Researcher: The target is a potato inhibitor I-type serine protease inhibitor from Brassicales: MQNKCPTVGPKCEFCACSGKACQSRFPGLKVEWPELIGVSGIEAKKKIESDNPYVTAFIYPQDVIYVRAISCCNRVLLYVPNDNCPNGPVITRPIVG

The starting design is an 87-residue minibinder: GPFNFSAYVDSEDLGIKNVLLNVTIYRDGELFVIELSNGKTLTFEGEIMYHKGRLIIEVDDNGEEKEIEFKISKKLFLELAKFVLSQ

Here is the predicted structure of the unmutated complex.
């Protein structure tokens, strides 16, 4: 488990045209964690990976600009304050895809 | 056509420490290809990040996942992003 920030993660294992399409691939599993806003990035990562064994959470400082052509369905991105990465409070709603 | 620029490059995984290289990026099939003027060829899936003056790409090098960083401006990053999303 890496604790550096930003974290470097595994390859995208399956992709879809949208985040919604990614989320529909996990019937019966949690794909969104609005309750983790404000929770430490490290603790949020543990909770997400426990709740959905098919995803890995990655922690980024909020000044990262991230661009991709398609949604990656095996990852959840967590954004934390620039000056407190990776342990800072999660700023944005964690969601698959 | 291809996207071209010059930048100082860093990659611990590739043994490159702050080397000025010419960089060519283009789409080939389902992947993007990076050709470096030092003779190295790498591929990636069209995912790029920008942080603190650096373009960061997770690339494939002969089946091994590696990280490479390019010292570029935010403006150049956004131009590359438009190119990648338009392919």
């Amino acid at each position: 488990m890496q604790n550096k920030c930003p974290t470097v993660g595994p390859k995208c294992e399956f992709c879809a045209c949208s985040g919604k399409a990614c989320q529909s691939r996990f019937p019966g599993l949690k794909v969104e964690w609005p309750e983790l806003i404000g929770v430490s990035g490290i603790e949020a990562k543990k909770k997400i990976e426990s709740d959905n064994p098919y995803v890995t959470a990655f922690i980024y400082p909020q000044d990262v600009i991230y661009v991709r052509a398609i949604s990656c369905c095996n990852r959840v991105l967590l954004y934390v304050p620039n000056d407190n990465c990776p342990n800072g409070p999660v700023i944005t709603r964690p969601i698959v895809g | 056509g291809p996207f071209n620029f010059s930048a100082y490059v860093d990659s611990e995984d590739l043994g490159i420490k702050n080397v000025l290289l010419n960089v060519t990026i283009y789409r080939d099939g389902e992947l993007f290809v990076i050709e470096l003027s030092n003779g190295k060829t790498l591929t990636f899936e069209g995912e790029i990040m920008y942080h603190k003056g650096r373009l960061i790409i997770e690339v494939d090098d002969n089946g091994e996942e590696k990280e490479i960083e390019f010292k570029i401006s935010k403006k150049l990053f956004l131009e590359l992003a438009k190119f990648v999303l338009s392919q």

How does it sit?

Modeller: All structures and binding outcomes here are computer predictions, not measurements. The binder's fifth strand pairs with the target's through backbone hydrogen bonds, I48 to target V67 and Y50 to target I65. Binder helix residues K74, F77, A81 and L85 cover target I65, V67 and A69. Binder E47 and D60 form salt bridges with target R75 and K11, respectively.

Researcher: Does the first trial, binder swap E65S, improve recognition of the target?

Modeller: No; predicted recognition is unaffected. The glutamate rests against target K11, while serine makes no lasting contact, so that contact seems dispensable here. The starting design remains the parent sequence, the best so far.

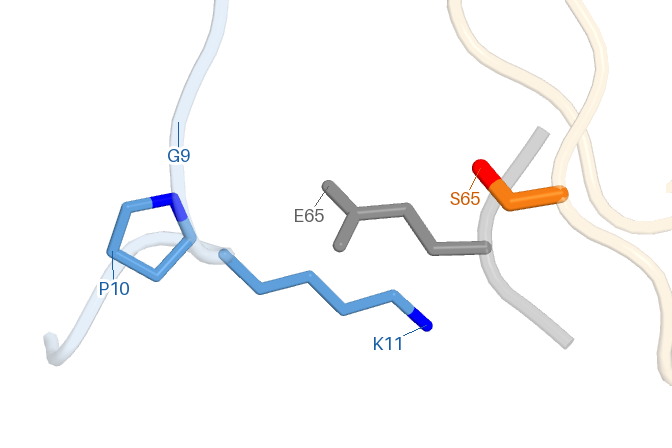
Binder swap E65S near target G9, P10 and K11, with the old side chain gray, the new one orange and target residues blue. These views use one predicted model apiece and draw its polar contacts as dashes; the description keeps to bonds found in a majority of the models.

Researcher: Should E67K go into the affinity-maturation round?

Modeller: Optional; predicted binding seems unaffected, so the parent stays. The glutamate only grazes target V8, and lysine finds no partner. Binder D60 also loses its salt bridge to target K11, at no apparent cost.

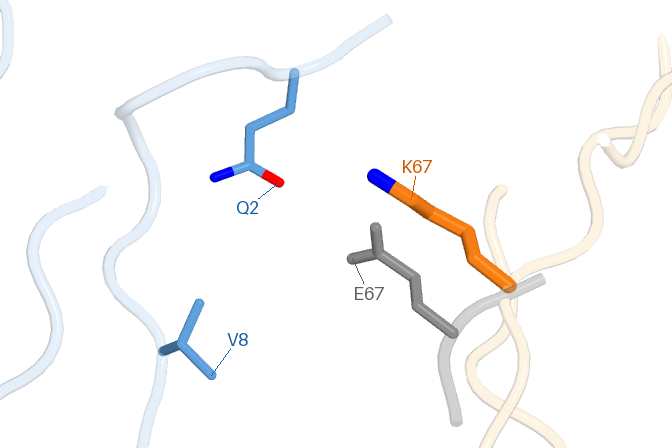
E67K near target Q2 and V8.

Researcher: Is H51R beneficial, detrimental or neutral?

Modeller: Neutral in the prediction, and not kept. Both residues lie against target P61, D63 and V64. Arginine turns a hydrogen bond with D63 into a salt bridge, perhaps gaining little because water competes for surface charges.

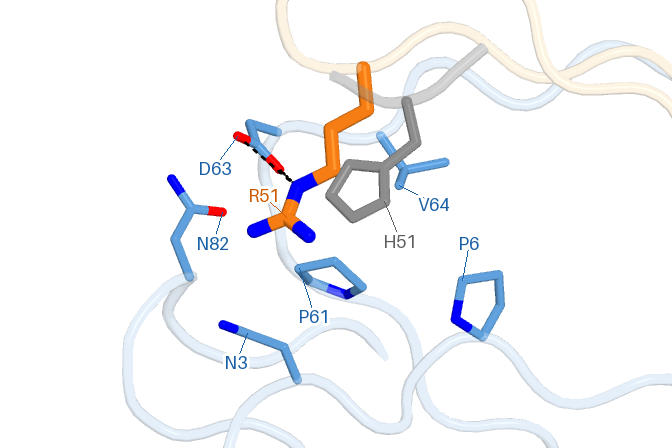
H51R beside target P61, D63 and V64.

Researcher: Does E58M+E65L+K74L improve recognition?

Modeller: No; modelled recognition is about the same, and the parent stands. Binder M58 keeps the contact with target V8, L65 shifts from target K11 to G9 and P10, and L74 largely withdraws from target I65. The added hydrophobicity brings no net gain.

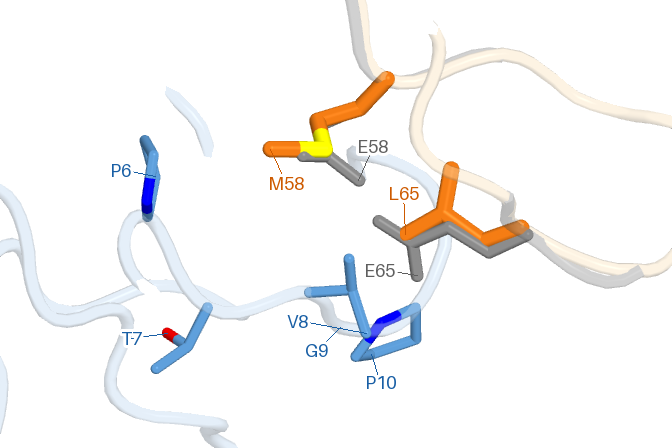
E65L and E58M near target V8, G9 and P10, with the old binder laid onto the new pose.

Researcher: Should M49I+D60S+E65Q go forward?

Modeller: Optional; computed binding hardly changes, so the parent stays. Binder M49 spans target Y60, V64 and Y66, whereas the shorter, branched isoleucine reaches only Y66. Binder S60 gives up the bridge to target K11, which Q65 merely brushes.

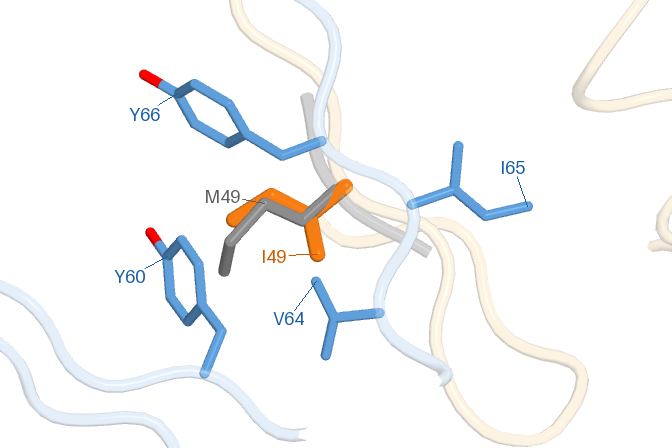
M49I beside target Y60, V64 and Y66.

Researcher: Which label fits Y26E+E47G?

Modeller: Neutral, as predicted, and not kept. Binder position 26 is off the interface either way. Glycine at 47 loses the hydrogen bond to target Y66, the bridge to R75 and most contact with R68, so those interactions appear less necessary than they look.

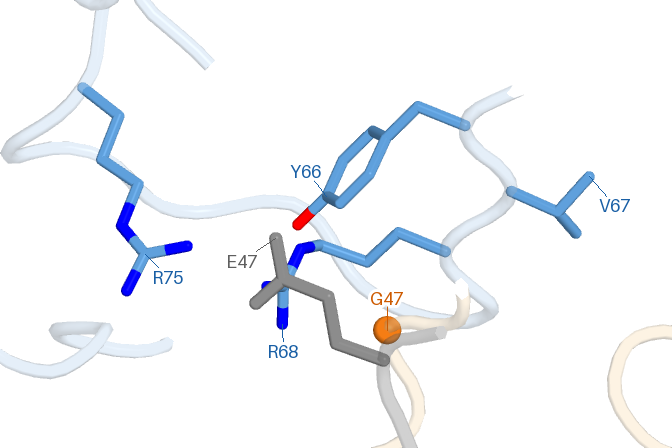
E47G near target Y66, R68 and R75.

Researcher: Does E58S+E67V+A81N improve recognition?

Modeller: No, predicted recognition worsens, and the swaps are dropped. No reliable pose emerges to show new contacts. In the parent, binder E58 meets target V8, E67 skims it, and A81 sits against target V67. A polar asparagine may suit that hydrophobic spot poorly, but it isn't tested alone.

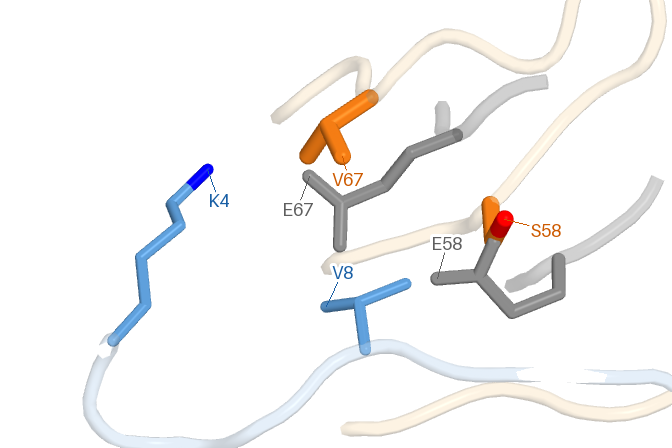
E67V and E58S near target K4 and V8.

Researcher: Should G46A+H51Y go into affinity maturation?

Modeller: Yes; it seems to boost predicted binding and becomes the parent sequence. Binder G46 only skims the target, whereas A46 makes a backbone hydrogen bond with target A69, extending the strand pairing, perhaps because alanine is less flexible. Binder Y51 still covers target P61, D63 and V64, without histidine's hydrogen bond. Binder D60's bridge to target K11 disappears. Neither swap can claim the gain alone.

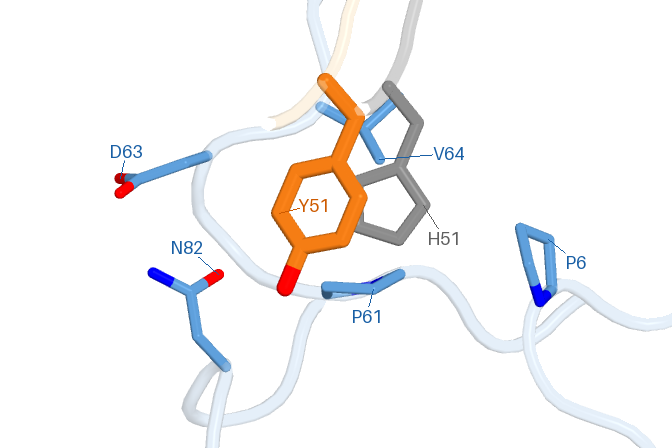
H51Y beside target P61, D63, V64 and N82.

Researcher: How would you label A46D+Y51H+L85E?

Modeller: Strongly detrimental in the prediction, so it is rejected. The binder cannot be placed reliably. Histidine at 51 works in the starting design, which casts suspicion on the acids: one replaces the alanine paired with target A69, the other a leucine covering target V67 and A69. Burying charge there is probably costly.

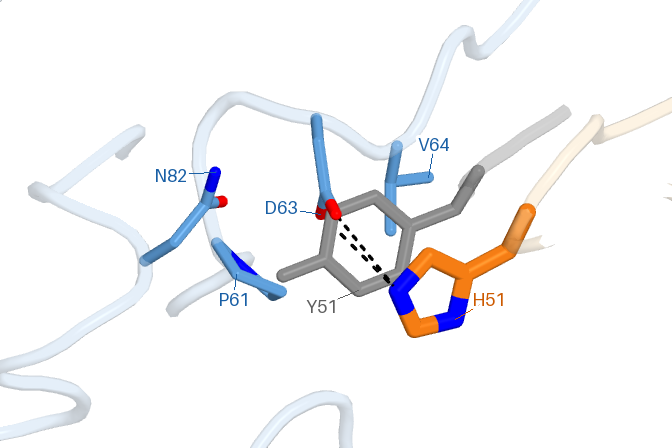
Y51H near target P61, D63, V64 and N82.

Researcher: Does E45P+E58Q+E67H improve recognition?

Modeller: Yes, predicted recognition improves, making this the parent sequence. Binder position 45 trades a faint contact with target K11 for proline against target I70. Binder 58 and 67, out of contact in the previous parent, now both meet target V8, and Q58 hydrogen-bonds to the target's G9 backbone. Binder E47 reaches target I70, and D60 regains its bridge to K11. Shedding charge may suit these nonpolar surfaces, though the swaps share the credit.

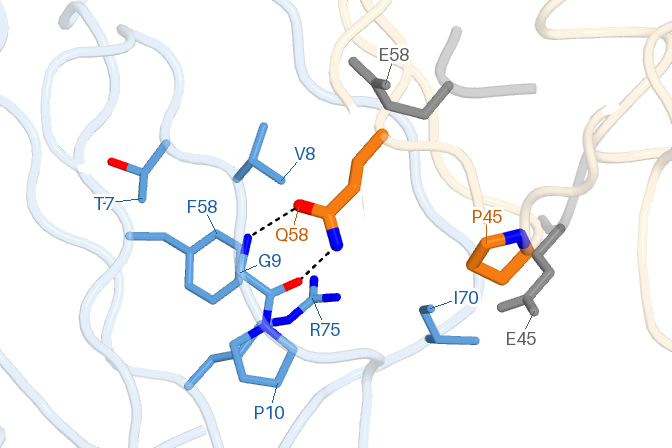
E58Q and E45P near target V8, G9 and I70.

Researcher: Should D13F+E47R+H67Y go forward?

Modeller: No; it seems to undermine predicted binding, and the parent stays. Binder position 13 loses a faint contact with target K4. Binder R47 keeps the hydrogen bond to target Y66 and adds one to the I70 backbone, while Y67 spreads over target P6, T7 and V8. However, R47 puts positive charge beside target R68 and R75, and the links from binder Q58 to target G9 and D60 to K11 break. Since glycine is tolerated at 47, repulsion is a likelier culprit than losing the glutamate.

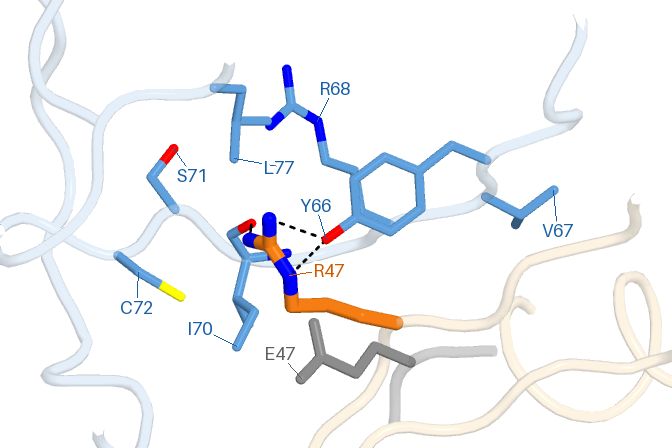
E47R beside target Y66, R68 and I70.

Researcher: Is Y51K+E65R+F77N beneficial, detrimental or neutral?

Modeller: Predicted to be strongly detrimental, and discarded. With no trustworthy pose, only the old contacts offer clues. The swaps remove the binder's tyrosine from target P61 and V64, put arginine where glutamate meets target K11, and replace the phenylalanine covering target I65 and V67 with a polar group. Any could contribute.

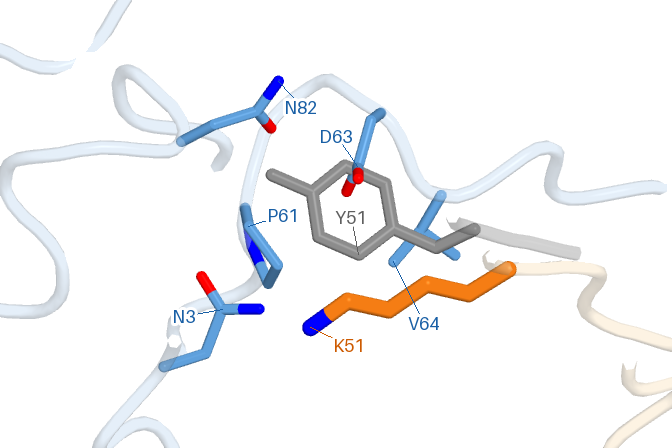
Y51K near target P61, D63, V64 and N82.

Researcher: Does E47Y+K66Q+F77R improve recognition?

Modeller: No, modelled recognition is far worse, with no dependable pose, so the parent holds. Binder K66 has no target partner to lose, and E47's bridge to target R75 seems dispensable, though tyrosine adds bulk. Replacing binder F77 with a charge over target I65 and V67 is a plausible cause, but it isn't isolated.

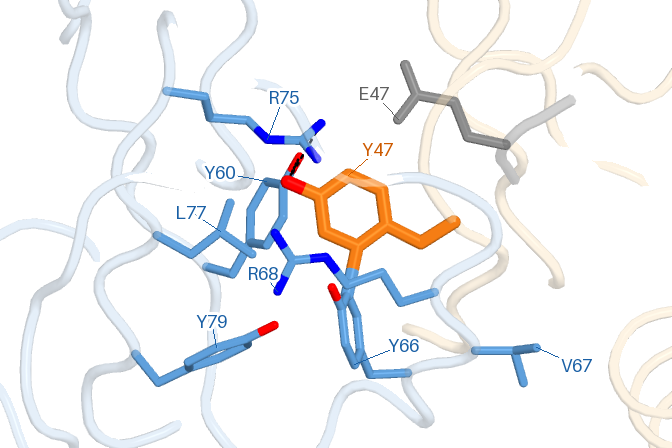
E47Y near target Y66, R68 and R75.

Researcher: Should E69Q go into affinity maturation?

Modeller: Yes; predicted binding rises greatly, and this becomes the parent sequence. Neither residue at binder position 69, on the seventh strand, holds a target contact. Nearby, binder H67 gains contact with target P6. Removing a charge may help that strand settle, but the contacts don't explain so large a gain.

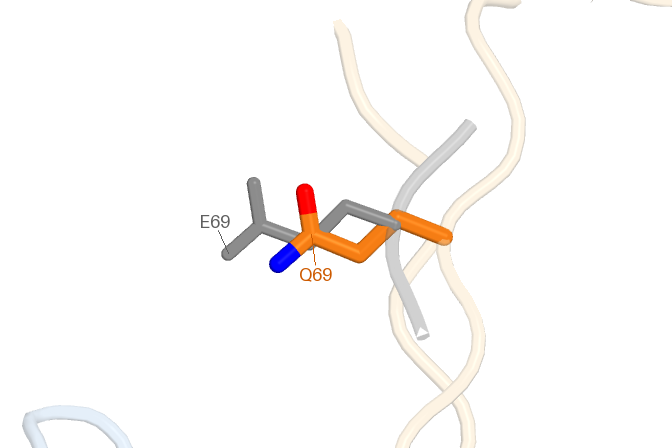
E69Q, with no target residue close enough to be drawn.

Researcher: Which label fits E65H?

Modeller: Strongly detrimental by prediction, so it is left out. Histidine keeps glutamate's contact with target K11, reaches P10 and hydrogen-bonds to the G9 backbone. Meanwhile, binder Q58 leaves target V8 and G9 for Y60, and binder D60 loses its snug fit against K11. The ring may disrupt its neighbours' hold on the loop.

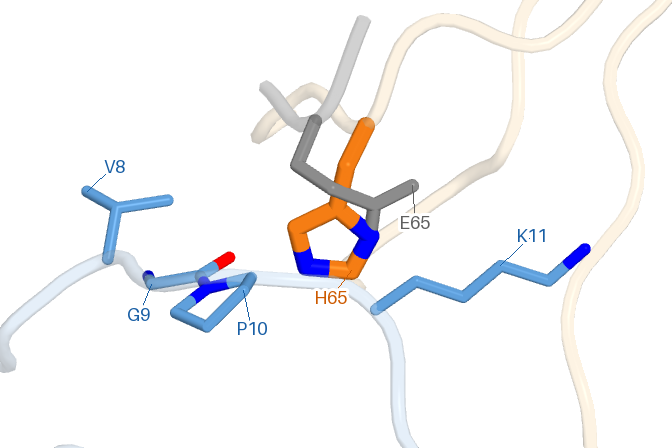
E65H beside target G9, P10 and K11.

Researcher: Does D13E+E65R improve recognition?

Modeller: No, predicted recognition is far worse, and the parent stays. Binder position 13 loses its faint contact with target K4. Binder R65 lies against target P10 and the like-charged K11, and Q58 again leaves target V8, this time bonding to the T7 backbone. The resemblance to E65H suggests position 65 is responsible. Serine, leucine and glutamine are tolerated there in the starting design, before Q58 engages this loop.

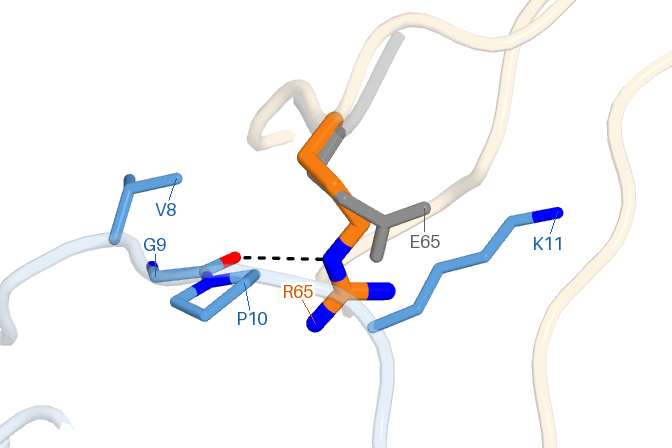
E65R beside target V8, P10 and K11.

Researcher: Which design is best overall?

Modeller: The one carrying E45P+G46A+H51Y+E58Q+E67H+E69Q, predicted to bind far better than the start, with a confidently modelled interface: GPFNFSAYVDSEDLGIKNVLLNVTIYRDGELFVIELSNGKTLTFPAEIMYYKGRLIIQVDDNGEEKHIQFKISKKLFLELAKFVLSQ

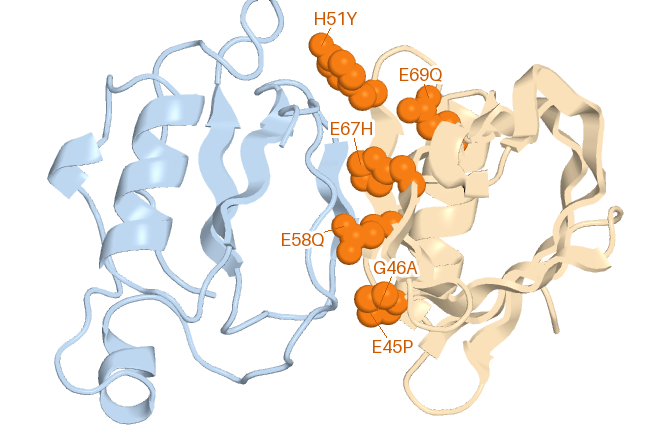
The whole final complex, target pale blue and binder pale orange, with side chains that differ from the start as orange spheres.

Researcher: What does this target want from a binder?

Modeller: The predictions favor strand pairing from binder A46, I48 and Y50 to target A69, V67 and I65, backed by nonpolar F77, A81 and L85. Every trial making one of those helix positions polar fares worse, though always alongside other swaps. The favored design also has proline at binder 45 against target I70, tyrosine at 51 over target P61 and V64, glutamine at 58 and histidine at 67 on the target loop around V8, and glutamine at 69 for reasons that remain unclear.

Individual salt bridges appear to matter less. The predictions suggest keeping glutamate at binder 47 and 65, and avoiding positive charge beside target R68 and R75, histidine or arginine at 65, and additions that pull binder Q58 away from target V8 and G9.